The target was thiamine biosynthesis protein ThiS from Hadesarchaea archaeon.

Target sequence: MWFTSSPPWGEGRMRVRVRVLEELEEREVELPEGSTVRELLSALGLREGIVVVRERRVLREEERLAEGDRVRILPVAIGG

Starting minibinder sequence: PSYYERRFARAEREYERLARAFERGEASTRDLQRALVRLLRSIAALAHDVRRFDHDARLMREIRHLFDRALRLIVDVLAMDQ

A model of the two together, with the target as the first chain:
Amino acid sequence: MWFTSSPPWGEGRMRVRVRVLEELEEREVELPEGSTVRELLSALGLREGIVVVRERRVLREEERLAEGDRVRILPVAIGG
Amino acid sequence: PSYYERRFARAEREYERLARAFERGEASTRDLQRALVRLLRSIAALAHDVRRFDHDARLMREIRHLFDRALRLIVDVLAMDQ
């Protein structure tokens, strides 16, 4: 079912590969296309403010992710 | 200096030690990652305490700046880890 070429409402799904620091396992998380870092953290059950890194950059919570992004999660947050 | 300022100074010295170790190649990537996670957590705990008990806005800005510097360092360390 999820393999249909496009959902009726036009917004596709995207897959983001996630690895938590110190873990070897990379997990794949499926999100609505255009989802943000905040939505990724929510899908993983992680609190706001948890640090997410793509390549060499710390991402802002409002920043949008894309199909095939690879991110690292650092198990740290400053403040609440 | 206040109790919180002393904690900040200790965190700042640890950051500098780790930054030098990274620049000089004097510690493994794994050891640096572990030490930087510990440092980041200690800075976050300090920020929590200052926000709750001290309300020193200038110190809070310095704490957040140090946190950001330590973040940049661990990002560089991770880039070397592939």

Nothing was measured experimentally, so all structures and binding effects described here are computational predictions.

The first step, R51Y in helix 2 of the binder, was computed to be neutral. The arginine had only grazed target G79 and G80, and the tyrosine found no lasting partner. Binder A47 also lost its contact with target I78, while binder V37 gained one with target P75. The starting design remained the running best.

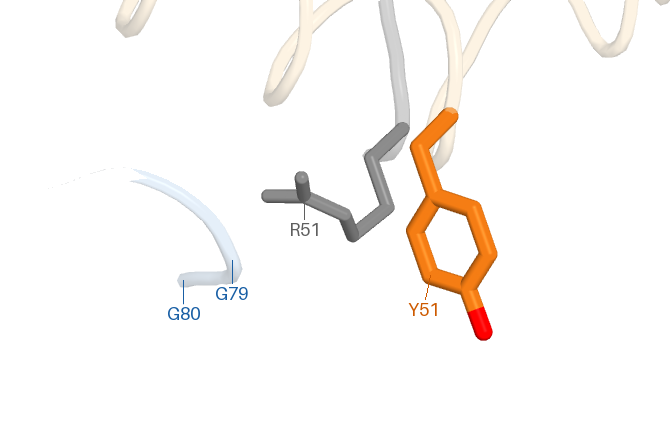
R51Y beside target G79 and G80, with the old side chain in gray, the new one in orange and target residues in blue. The close-ups each come from a single predicted structure, whose polar contacts are dashed; only those that persist from model to model count as bonds in the text.

V37F, also in helix 2, was computed to be favorable and became the running best. Valine had rested against target L21, whereas phenylalanine reached target P75 and V76 as well. The larger ring probably covered this nonpolar patch more fully. Elsewhere, binder R51 gained a hydrogen bond to the backbone of target I78.

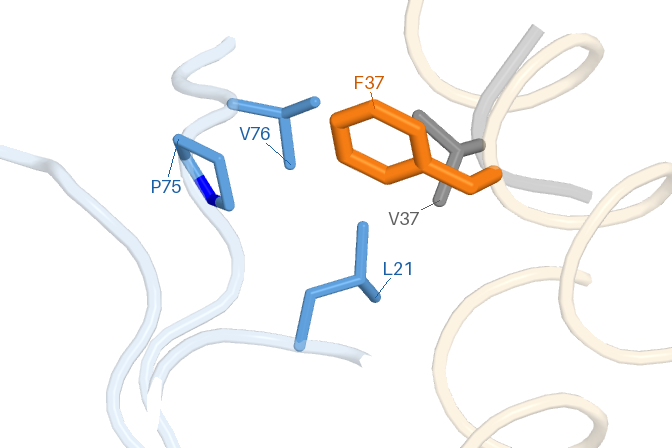
V37F with target L21, P75 and V76.

In helix 3, L78A was computed to be strongly unfavorable and was discarded. The leucine had lain against target R72, whose long side chain offers nonpolar surface as well as a charge. The alanine variant could not be placed reliably on the target, so lost packing is a plausible explanation but only an inference.

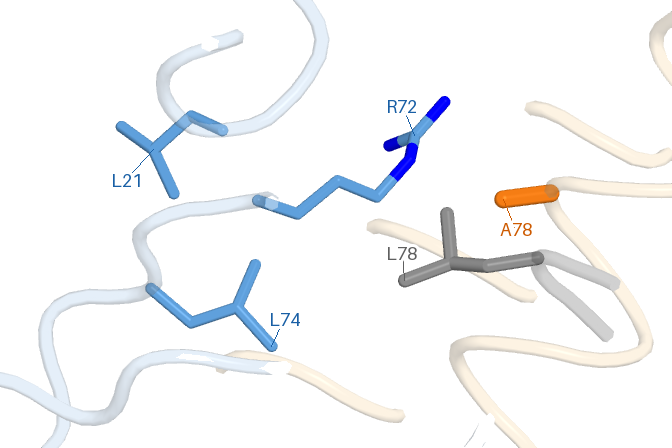
L78A with target L21, R72 and L74.

The computed effect of D76E in helix 3 was neutral. Aspartate had made no persistent contact, while the longer glutamate reached target R56 and formed a salt bridge. Exposed charge pairs often yield little because water already solvates both partners well, which may have applied here. D76 was retained.

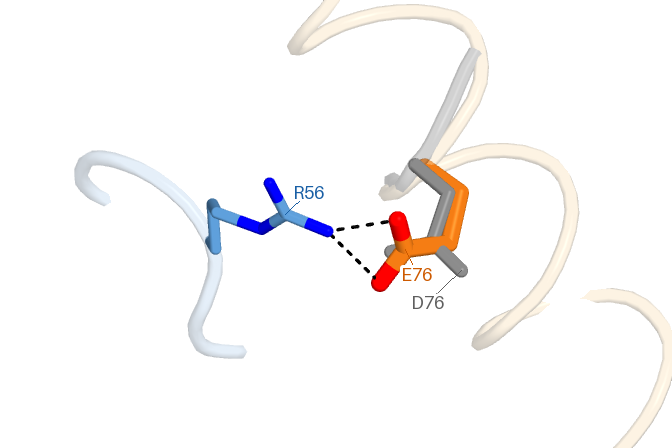
D76E with target R56.

The next step, L71A in helix 3, was computed to be highly unfavorable. Leucine had sat against V51 and V58 of the target, and with alanine no dependable binding arrangement emerged. A methyl group was presumably too short to fill this hydrophobic site, and the running best kept its leucine.

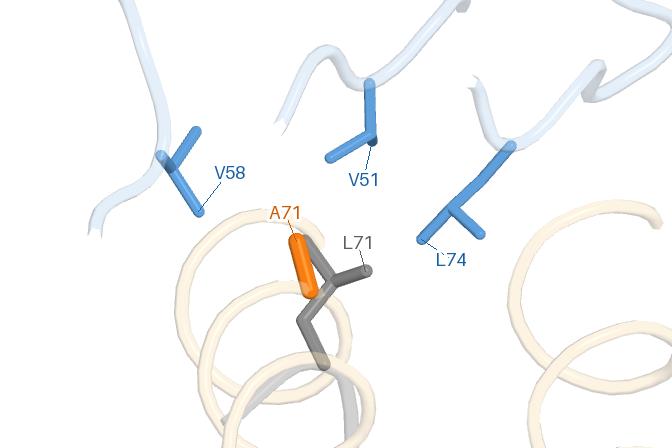
L71A with target V51, V58 and L74.

R51D in helix 2 was computed to make little difference and was not adopted. Arginine's hydrogen bond to the backbone of target I78 disappeared, and aspartate made no stable contact, although binder L78 picked up target L74. Tolerance of a charge reversal suggested that position 51 contributed little.

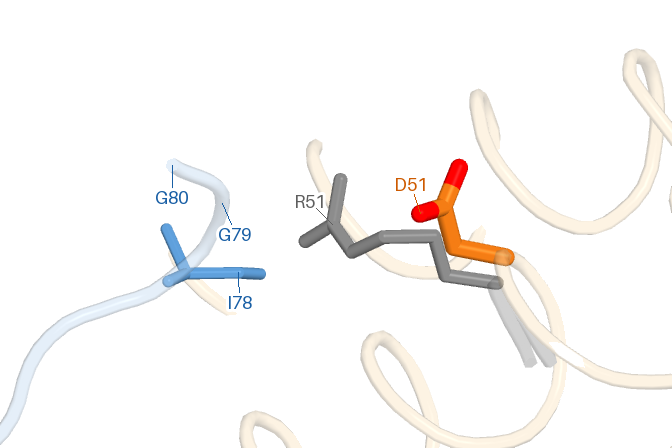
R51D with target I78, G79 and G80.

Q33E in helix 2 was computed to be strongly favorable, and it joined V37F in the running best. Glutamine had leaned against target E22. Glutamate instead formed a salt bridge with target R19 and touched target L21. Nearby, binder R30 gained contact with target L24, and binder F37 with target E22 and L74. The new charge pair may have helped seat this stretch of helix against the target.

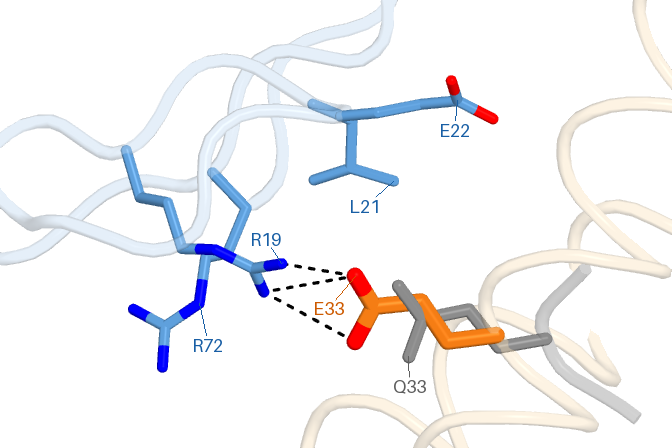
Q33E with target R19, L21, E22 and R72.

The replacement I63V in helix 3 was computed to be neutral. Both side chains only brushed target I78, so trimming a methyl group apparently removed little useful surface. Isoleucine stayed.

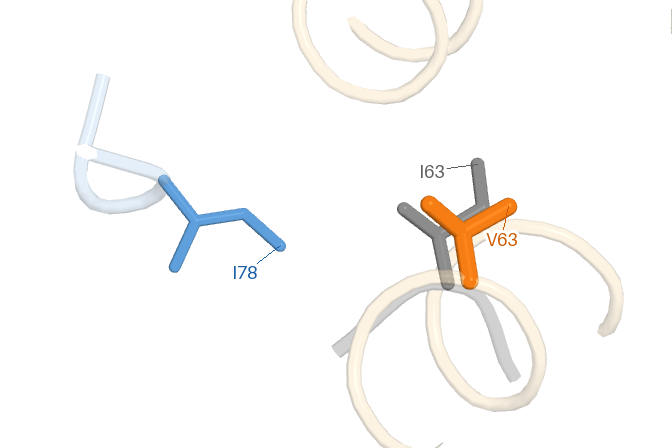
I63V with target I78.

For L78Y in helix 3, the computed outcome was strongly unfavorable, and leucine was kept. Tyrosine preserved the contact with target R72 and added target L74, while binder R30 lost target L24. Taken with L78A, this suggested a site suited to a medium-sized aliphatic side chain, with alanine too small and tyrosine too bulky or polar.

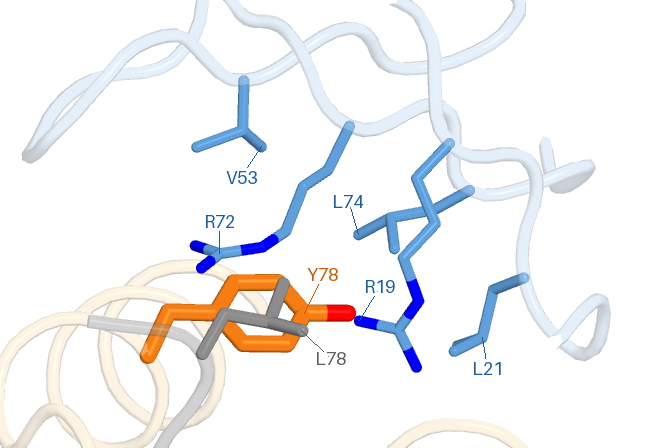
L78Y with target R19, L21, V53, R72 and L74.

R30F in helix 2 came out neutral in the computation and was not carried forward. Arginine had touched target L24 while lying near the similarly charged target R19. Phenylalanine kept the packing and removed that possible repulsion, but binder R64 lost its hydrogen bond to the backbone of target G79. These effects may have been small or may have cancelled.

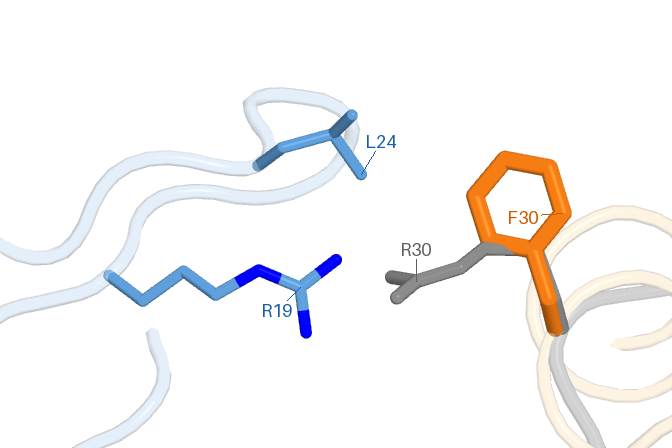
R30F with target R19 and L24.

I63P in helix 3 was computed to be very unfavorable and was dropped. Isoleucine had scarcely reached target I78, yet the proline variant had no reliable placement on the target. Proline lacks the amide hydrogen needed for helical hydrogen bonding. Since valine had been tolerated here, disruption of the helix was a likelier cause than a lost contact.

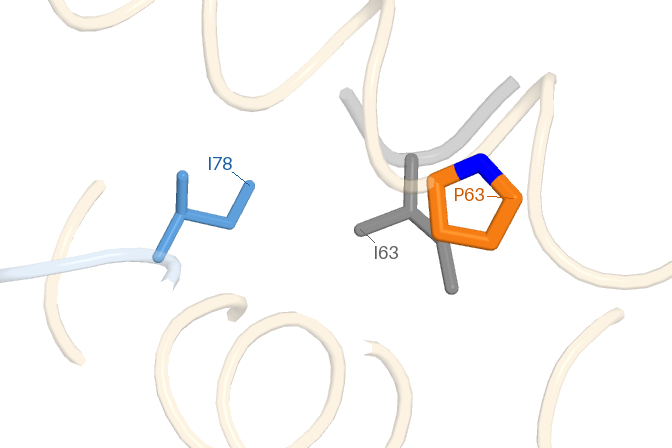
I63P superimposed on the earlier design's pose, with target I78.

In helix 2, E33K was computed to be strongly unfavorable. The salt bridge to target R19 and the contact with target L21 gave way to a salt bridge with target E22, with the lysine close to the positive target R72. Binder D81 also came near the like-charged target E22, binder R30 lost target L24, and binder F37 lost target E22 and L74. Glutamate, which stayed, thus outperformed both glutamine and lysine, consistent with the nearby target arginines favoring a negative charge.

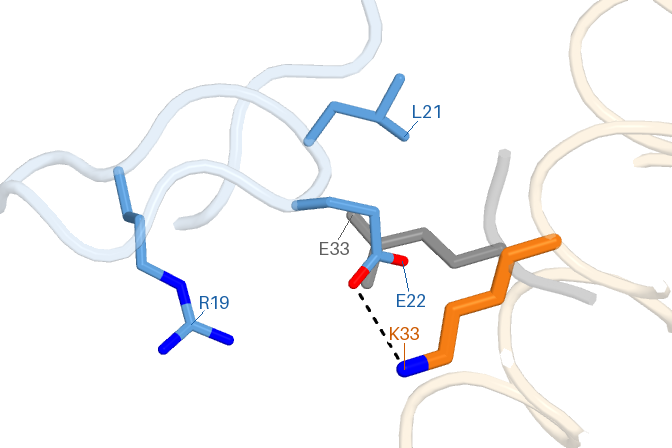
E33K with target R19, L21 and E22.

The step E62Q in helix 3 was computed to be neutral and left the running best unchanged. Neither residue engaged the target consistently, which probably explains why removing the charge mattered so little.

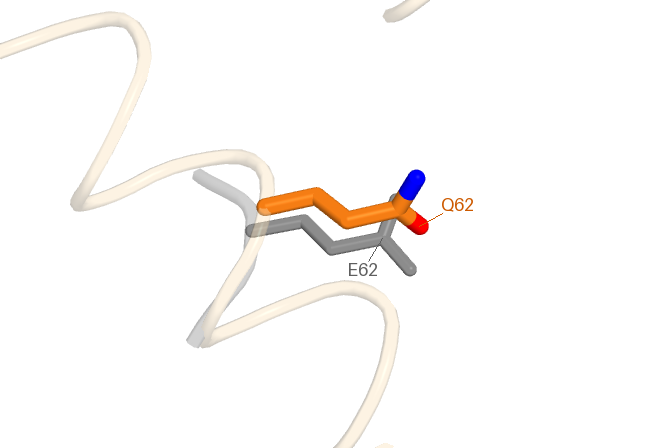
E62Q, with no target residue near enough to be drawn.

I74Y in helix 3 was computed to be unfavorable by a wide margin and was rejected. Both side chains lay against target L74. With tyrosine, however, binder L40 lost target V76 and binder R30 lost target L24, although binder E33 gained a salt bridge with target R72. The bulky ring may have shifted the fit of the helices, disturbing packing beyond its own site.

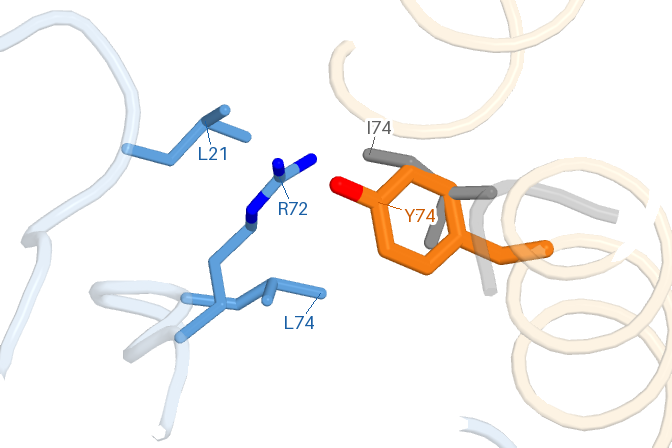
I74Y with target L21, R72 and L74.

F37V, which restored the starting residue in helix 2, was computed to be unfavorable. Phenylalanine had spanned target L21, E22, L74 and P75, of which valine kept only L21. Binder R41 gained a salt bridge to target E22 and a hydrogen bond to the backbone of target P75, and binder I74 reached target L21. Meanwhile, binder E33 lost target L21 and binder R64 lost its bond to target G79. The new contacts apparently could not make up for the ring, and F37 stayed.

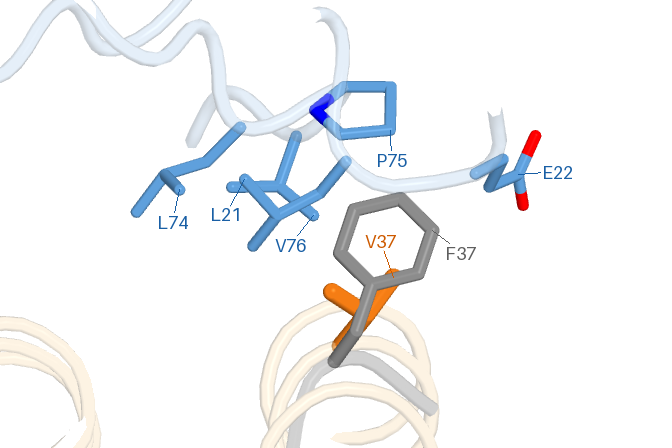
F37V with target L21, E22, L74, P75 and V76.

The computation gave a neutral result for R64M in helix 3. Methionine preserved arginine's packing against target I78 but not its hydrogen bond to the backbone of target G79, suggesting that the bond was dispensable. The running best retained arginine.

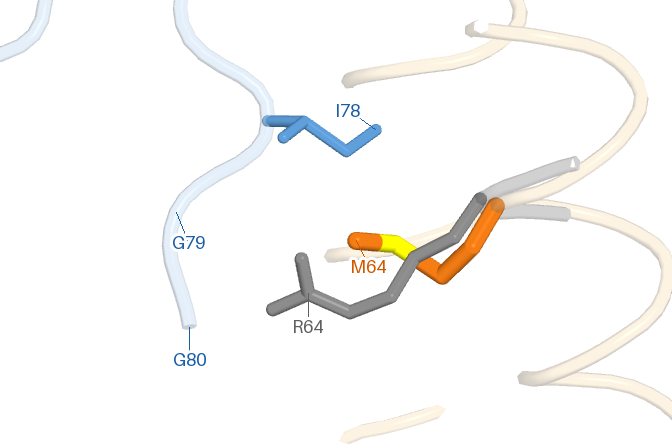
R64M with target I78, G79 and G80.

R51K in helix 2 was computed to be neither favorable nor unfavorable and was not kept. Arginine had hydrogen-bonded to the backbone of target I78 and G79, whereas lysine merely skimmed target G80. Binder R64 also lost its bond to target G79. As with tyrosine and aspartate here, the result implied that polar contacts with the target's tail added little.

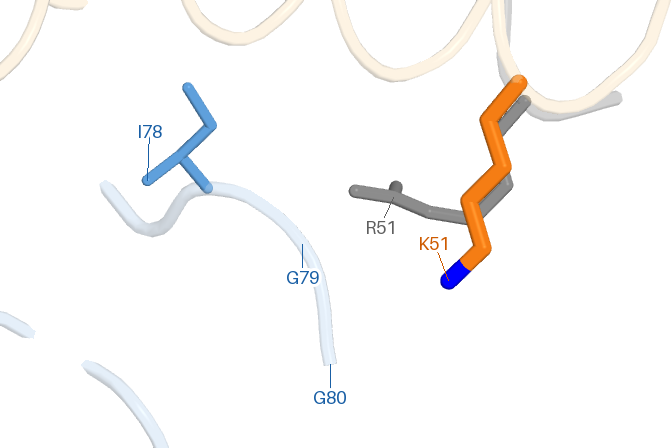
R51K with target I78, G79 and G80.

A44S in helix 2 was computed to be neutral, so alanine remained. It had made only glancing contact with target V76 and A77, while serine formed a hydrogen bond to the backbone of target A77. That bond may only have repaid the cost of taking the hydroxyl out of water.

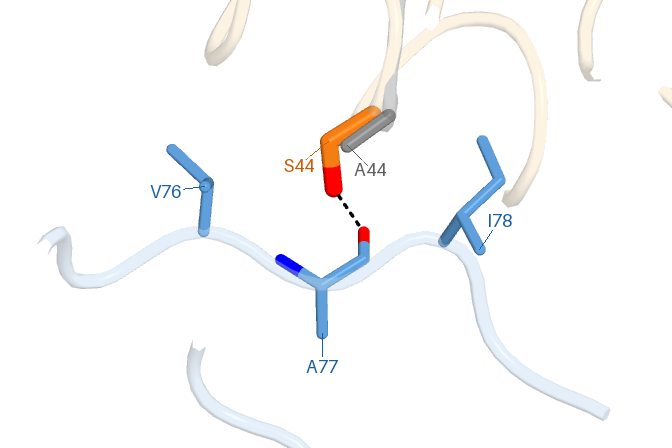
A44S with target V76, A77 and I78.

The overall best design carried Q33E/V37F. It was computed to be strongly favorable relative to the start, and its interface was predicted with confidence.

Final sequence: PSYYERRFARAEREYERLARAFERGEASTRDLERALFRLLRSIAALAHDVRRFDHDARLMREIRHLFDRALRLIVDVLAMDQ

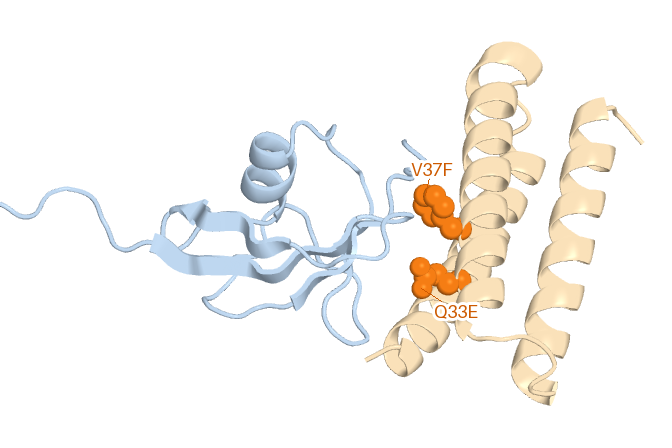
The whole final complex, with the target in pale blue, the binder in pale orange and the Q33E/V37F side chains as orange spheres.

Against this target, the predictions favored a largely hydrophobic face on binder helices 2 and 3, supported by a well-placed negative charge. In helix 2, that meant glutamate at position 33 to pair with target R19, and phenylalanine at 37 to cover target L21, E22, L74 and P75. In helix 3, it meant medium-sized aliphatic side chains: L71 against target V51 and V58, I74 against target L74, and L78 against target R72. Binder L40, R41, A47 and F67 also covered the target's V76 to I78 stretch, and binder V75 and A79 met the region of target V53 and R56, but these positions were never varied.

The predictions disfavored lysine at binder position 33, valine at 37, alanine at 71 or 78, tyrosine at 74 or 78, and proline within the helix at 63. They were largely indifferent to the replacements tried at 30, 44, 51, 62, 64 and 76, even when a hydrogen bond or salt bridge came or went. Well-fitted nonpolar side chains, intact helices and a complementary charge near target R19 appeared to matter most for predicted binding.